# Single-residue edits to a minibinder against a phage portal protein

The target is a phage portal protein.

Target sequence: MGYLYDEGVFSAPETALTAAEIEARKVALVQSFMDAAARSLRYDSIANAITYADEPAVPKFQSEGQAFRAWRSLVWARCYEILADVEAGERDVPSDGELIDQLPRLQLPGSGAGN

Starting binder sequence: GKFLSFFSSSLMELLLEVAKDLGIDPEEVEKVESSSDSENSLDFLEKFYELLKSKREEYENSPFAENFESFFKAVEKLYKMMKEIVEAEEEEEQ

Predicted complex (target, then binder):
């Protein structure tokens, strides 16, 4: 009872949940989400997949790298838009699930049927 | 504001990476970084916003037009909000 009022029920440390730390956790979540998509195509990470975007020697890797690069820019643009709305007080900080649900969809070349 | 996104070095690096992802010349992007005070988020955002603004016409007929515009609008909103916060703090000091 008394401890709840001093530190909040769901916070581990009472001084560690700065805006910067919440932001860092959301950034890590979004990076992990994109990395998981890249790993599903057997790349080490999205950053690794994107290194192939300008590599014509293996056309499949190049086209996938370009798709990941385009997708990453859309994902971050949406994140920055959400961040701006939160900073303005126009919305609350989204939950992890809400954030991921608002992100644009990856579109891979050659999936033809829209994925 | 409630969240200080632009004091985070990782978010500043992500802005630069997104610009490069959209096809802006890496030399121009890196020039914004090198010409900015790394501890002054407003200075960085202003220069970054001006870079994007200078590229808007170039992207109108690009296959990346929608990506670029979404990113530009997000950066514009963040810059204008941070500018208002900084200007309000300066007025209170007078």
């Amino acid at each position: 009872m008394g401890y709840l009022y001093d530190e909040g029920v769901f916070s581990a440390p009472e001084t560690a949940l700065t805006a910067a730390e919440i932001e860092a956790r959301k950034v890590a979540l979004v990076q992990s989400f994109m990395d998981a998509a890249a790993r599903s195509l057997r790349y080490d990470s999205i950053a690794n997949a994107i290194t192939y975007a300008d590599e014509p020697a293996v056309p499949k890797f190049q086209s996938e790298g370009q798709a990941f690069r385009a997708w990453r820019s859309l994902v971050w643009a949406r994140c920055y838009e959400i961040l701006a709305d939160v900073e303005a007080g126009e919305r609350d900080v989204p939950s992890d699930g809400e954030l991921i649900d608002q992100l644009p969809r990856l579109q891979l070349p050659g999936s033809g049927a829209g994925n | 504001g409630k969240f200080l996104s632009f004091f985070s070095s990782s978010l500043m690096e992500l802005l630069l990476e997104v610009a490069k992802d959209l096809g802006i010349d890496p030399e121009e992007v890196e020039k914004v970084e090198s010409s900015s005070d790394s501890e002054n988020s407003l200075d960085f955002l202003e220069k970054f916003y001006e870079l994007l603004k200078s590229k808007r016409e170039e992207y109108e007929n690009s296959p990346f037009a929608e990506n670029f515009e979404s990113f530009f609008k997000a950066v514009e909103k963040l810059y204008k909000m941070m500018k208002e916060i900084v200007e309000a703090e300066e007025e209170e000091e007078q």

All structures and outcomes here are computed predictions, and none has been confirmed by experiment.

## 1. K77I

K77I, in binder helix 4, is predicted to bind far worse than the starting design, which serves as the template until an edit improves on it. Lys77 lies against target Ala84 and forms salt bridges with target Asp85 and Glu90. Isoleucine cannot pair with these acidic residues, which may be why the variant has no reliable placement on the target.

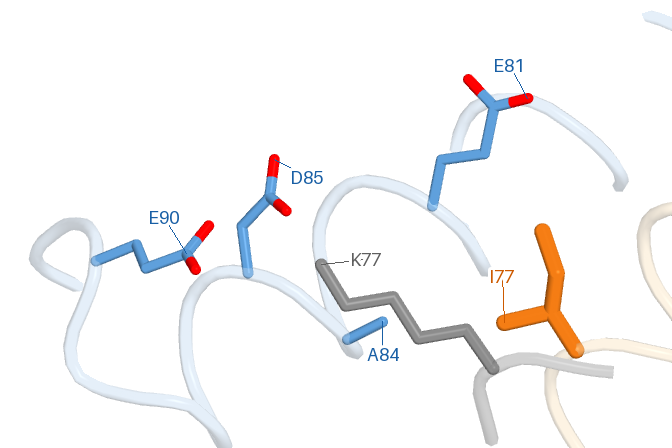
K77I near target Glu81, Ala84, Asp85 and Glu90, with the old side chain gray, the new one orange and target residues blue. The close-ups each come from a single predicted structure, whose polar contacts are dashed; the text follows the consensus of the predictions, so the two can differ.

## 2. K77N

K77N also gives far worse predicted binding, and its pose is uncertain. Asparagine is polar, but it is short and neutral, so polarity alone seems unable to replace lysine's salt bridges to target Asp85 and Glu90. Lys77 stays.

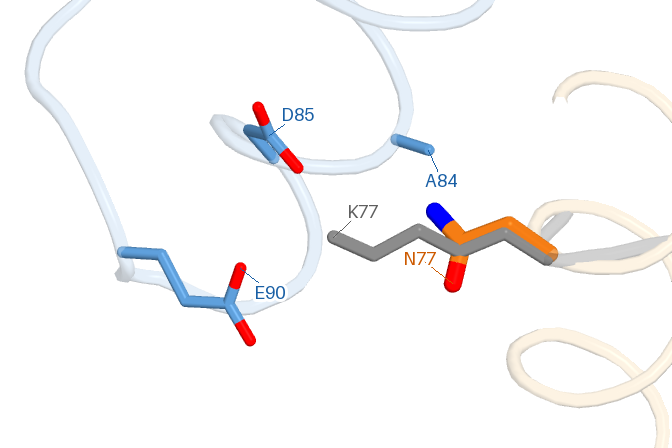
K77N laid onto the template's pose, with target Ala84, Asp85 and Glu90.

## 3. L14F

With L14F, in helix 1, the binder is expected to bind far worse, and the edit is dropped. Leu14 rests against target Trp76, whereas the variant's contacts cannot be assigned. Phenylalanine keeps the site hydrophobic, but its larger, rigid ring may not fit beside the tryptophan.

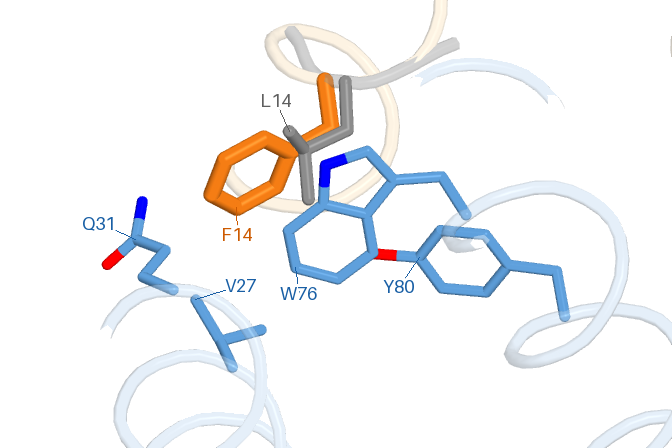
L14F among target Val27, Gln31, Trp76 and Tyr80.

## 4. F3L

F3L, in the binder's N-terminal loop, is predicted to bind worse and is not kept. Both side chains touch target Glu87, and binder Asn67 gains packing against target Ala70. These contacts do not explain the decline.

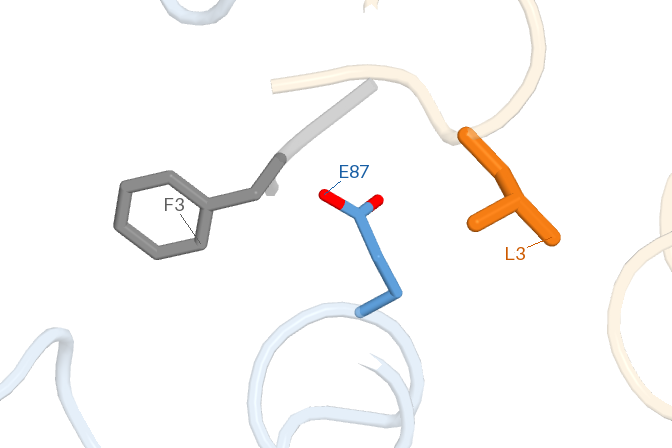
F3L beside target Glu87, with the old binder laid onto the new pose.

## 5. L78I

Predicted binding is worse with L78I, in helix 4. Leu78 nestles against target Tyr80, Leu83 and Ala84, while the variant has no dependable pose. Isoleucine is the same size but branches nearer the backbone, which suggests that shape matters on this nonpolar patch. The template keeps leucine.

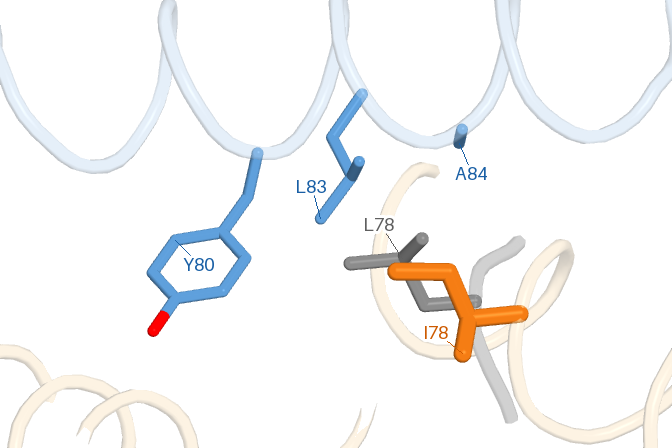
L78I with target Tyr80, Leu83 and Ala84.

## 6. A74I

A74I, one turn earlier in helix 4, is modelled to bind worse and is discarded. The methyl group of Ala74 sits against target Tyr80 and Glu81. A bulkier side chain may hold the helices apart, although the variant is placed too uncertainly to show this.

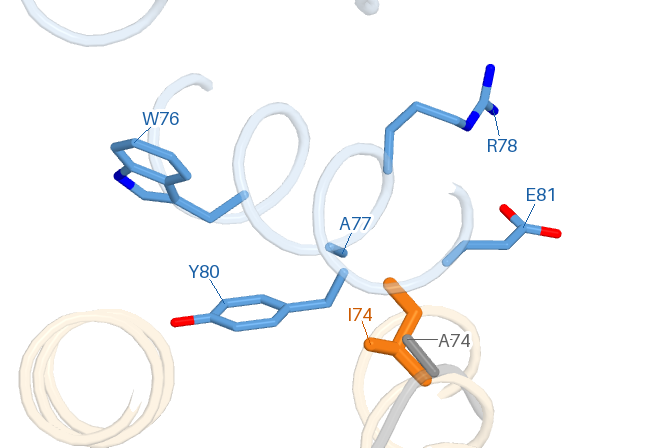
A74I laid onto the template's pose, near target Ala77, Tyr80 and Glu81.

## 7. N67V

N67V, in helix 4, is predicted to bind better and becomes the template. Asn67 hydrogen-bonds to target Ser73 and the backbone of target Ala70, and touches target Leu74. Val67 gives up the hydrogen bonds and packs against Ser73 and Leu74. A small nonpolar group plausibly suits the leucine, and the lost bonds may have offered little advantage over bonds to water.

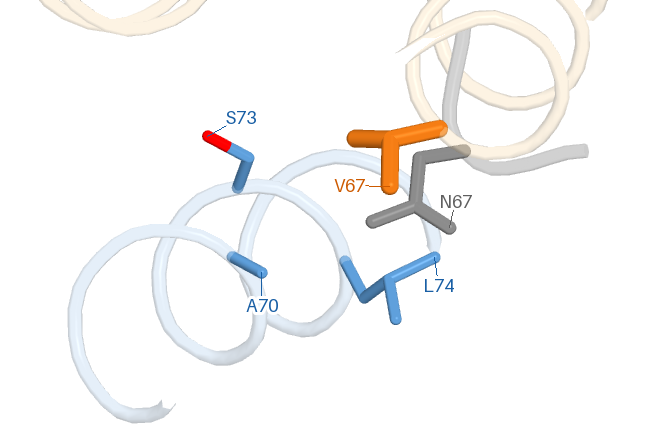
N67V with target Ala70, Ser73 and Leu74.

## 8. S8G

S8G, in the N-terminal loop, makes predicted binding far worse than that of the new template and is dropped. Ser8 has no persistent target contact here, and the variant cannot be placed reliably, so the contacts offer no explanation. Glycine may make the approach to helix 1 too flexible.

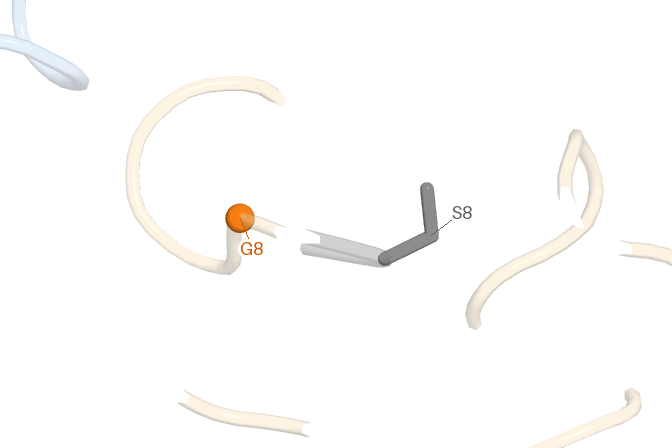
S8G laid onto the template's pose, with no target residue near enough to draw.

## 9. L11K

The helix 1 edit L11K is expected to bind far worse. Leu11 packs against target Glu23 and Tyr80 and makes a backbone hydrogen bond to Tyr80. Lysine could in principle pair with the glutamate, but no trustworthy pose emerges, suggesting that the site depends on nonpolar packing. Leu11 is retained.

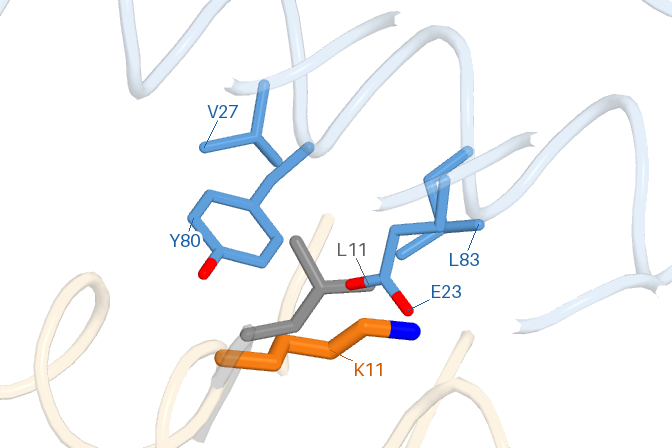
L11K among target Glu23, Val27, Tyr80 and Leu83.

## 10. L14S

Computed binding is far worse with L14S, so the template is unchanged. Leu14 now contacts both Trp76 and Tyr80 on the target, and the variant's placement is unresolved. Small, polar serine probably offers these aromatic rings too little nonpolar surface.

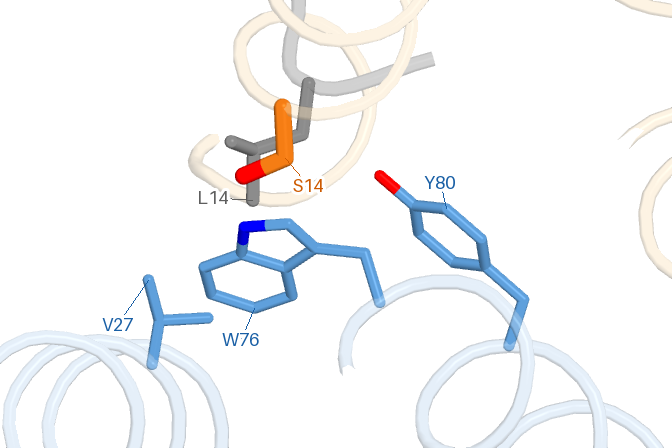
L14S with target Val27, Trp76 and Tyr80.

## 11. A74R

A74R is predicted to bind far worse and is set aside. Ala74 touches target Tyr80 and Glu81, yet arginine yields no credible pose despite that nearby negative charge. Together with A74I, this points to a site with room only for a small residue.

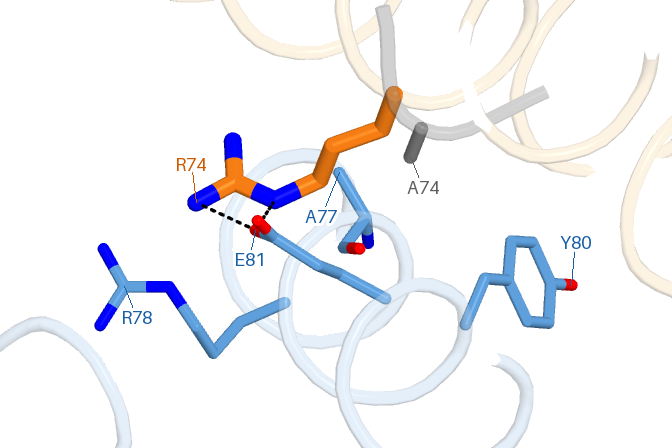
A74R near target Ala77, Arg78, Tyr80 and Glu81.

## 12. K77E

The charge reversal K77E leaves predicted binding far worse and the pose in doubt. In this template, Lys77 lies on target Ala84 and pairs with target Asp85, which would be expected to repel a glutamate. Every replacement tried here removes the positive charge, the likely common cause. Lysine again stays.

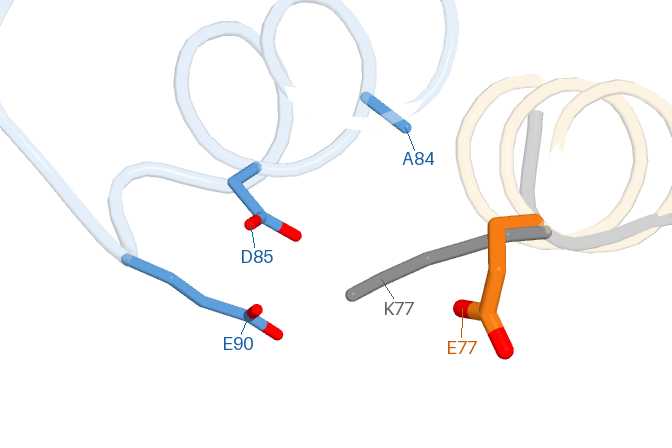
K77E laid onto the template's pose, beside target Ala84, Asp85 and Glu90.

## 13. F7H

F7H, in the N-terminal loop, is modelled to bind far worse and is not adopted. Phe7 only grazes target Glu23 and Leu83, and the variant lacks a reliable pose. Such light contact does not account for so large an effect, though the more polar histidine might disturb the loop's shape.

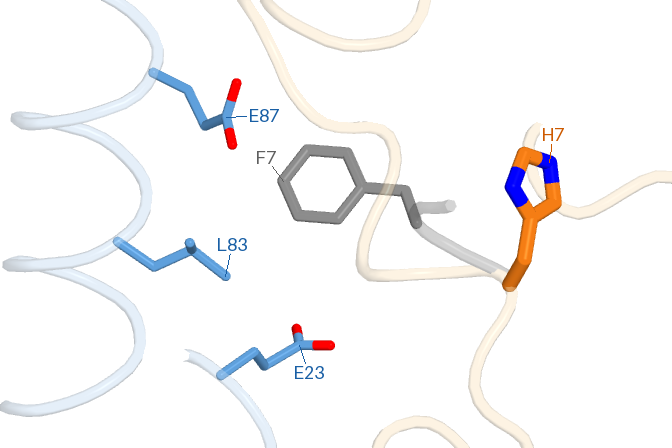
F7H with target Glu23, Leu83 and Glu87.

## 14. L22F

With L22F, in helix 1, predicted binding is far worse, and leucine is kept. The old and new side chains both just brush target Ser73, leaving the result unexplained by contacts. The larger ring may instead upset packing within the binder.

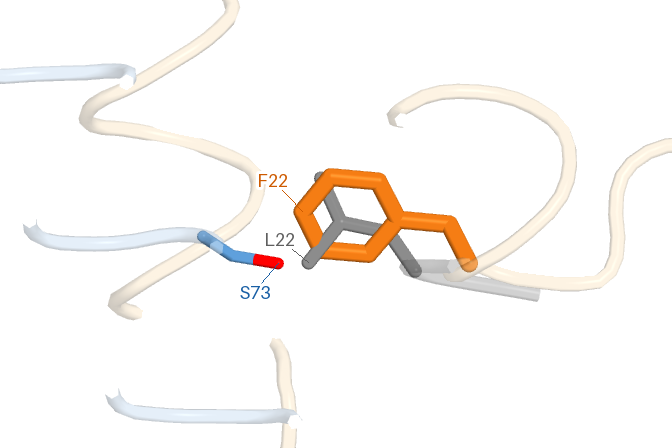
L22F beside target Ser73.

## 15. L11E

L11E is expected to bind far worse and is rejected. It puts a negative charge where Leu11 meets target Glu23 and Tyr80, and the resulting complex is poorly defined. Repulsion from Glu23 may contribute, but since lysine also fares badly, loss of hydrophobic packing is the simpler inference.

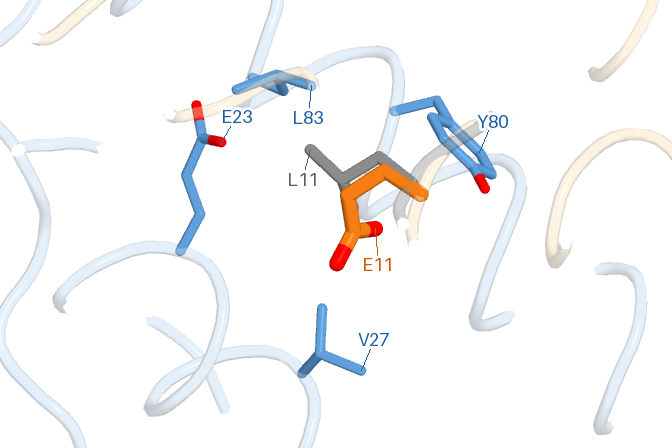
L11E laid onto the template's pose, with target Glu23, Val27, Tyr80 and Leu83.

## 16. S5P

S5P, in the N-terminal loop, is predicted to bind far better and joins N67V in the template. Ser5 has no lasting target contact, whereas Pro5 rests against target Glu87. Its neighbours shift too: binder Leu4 replaces Phe3 at Glu87, and binder Phe6 gains contact with target Ile22 and Val86. Proline restricts the backbone and may favor a loop shape that turns nonpolar side chains toward the target.

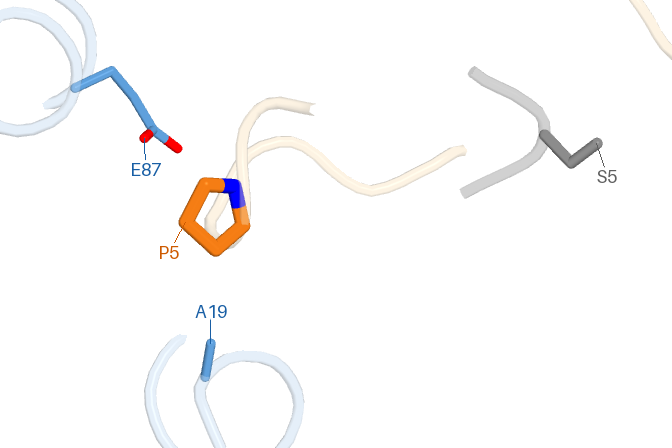
S5P near target Ala19 and Glu87, with the old binder laid onto the new pose.

## 17. P63E

P63E, in the loop before helix 4, gives far worse predicted binding and is not carried forward. Neither residue makes steady contact with the target. Elsewhere, binder Phe6 loses target Ala19, Ile22 and Val86, while binder Pro5 gains Ala19. The effect therefore appears indirect, perhaps because Pro63 helps set the start of helix 4.

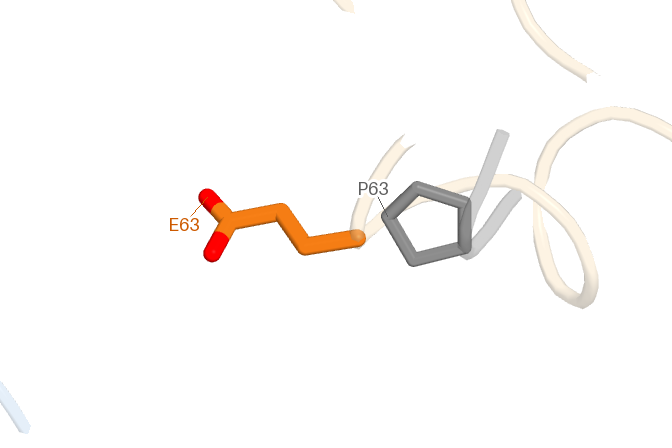
P63E, with no target residue close enough to draw.

## 18. L14P

L14P, in helix 1, is predicted to bind better and is kept. Like leucine, Pro14 packs against target Trp76 and Tyr80. Binder Ser10 gains contact with target Ala24, and binder Glu17 gains packing and a salt bridge with target Arg72. Meanwhile, binder Leu4 leaves target Glu87, and binder Phe6 leaves target Ile22 and Val86.

Proline usually disrupts helices but is better tolerated near their start. It may supply the nonpolar surface that serine lacks without the bulk of phenylalanine, while adjusting how helix 1 meets the target.

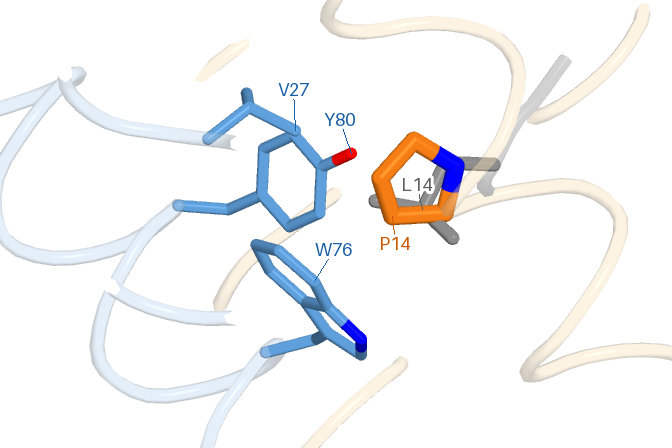
L14P with target Val27, Trp76 and Tyr80.

## Final design

The best design combines S5P, L14P and N67V. It is predicted to bind far better than the starting design, and its interface is modelled with confidence.

Final binder sequence: GKFLPFFSSSLMEPLLEVAKDLGIDPEEVEKVESSSDSENSLDFLEKFYELLKSKREEYENSPFAEVFESFFKAVEKLYKMMKEIVEAEEEEEQ

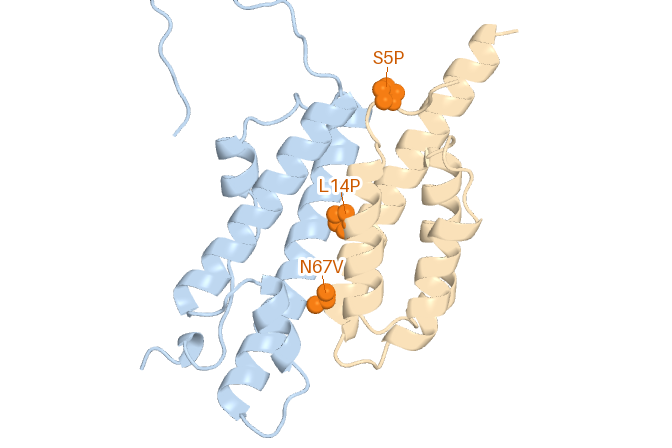
The final complex, with the target pale blue, the binder pale orange and side chains that differ from the start as orange spheres.

## What the target wants from a binder

The predictions favor two helices presenting a closely fitted nonpolar face around target Trp76 and Tyr80. Binder Leu11, Pro14, Leu15 and Val18 supply it from helix 1, and Phe71 and Ala74 from helix 4, with Leu78 extending it to target Leu83 and Ala84. Among the residues tried, the preferred ones are leucine at binder positions 11 and 78, compact proline at 14, alanine at 74 and valine at 67, facing target Leu74.

At the edges, the models favor complementary charges: binder Lys77 against target Asp85, and binder Glu17 and Asp21 against target Arg72, although only the lysine is probed by edits. In the binder's loops, they favor prolines at 5 and 63, Phe7, and Ser8, which hydrogen-bonds to target Glu23 in the final complex.

The predictions argue against charge at binder position 11, an aromatic or small polar residue at 14, added bulk at 22 or 74, branching near the backbone at 78, and loss of the positive charge at 77. They also advise care with residues that scarcely meet the target, since edits there can shift predicted binding greatly in either direction.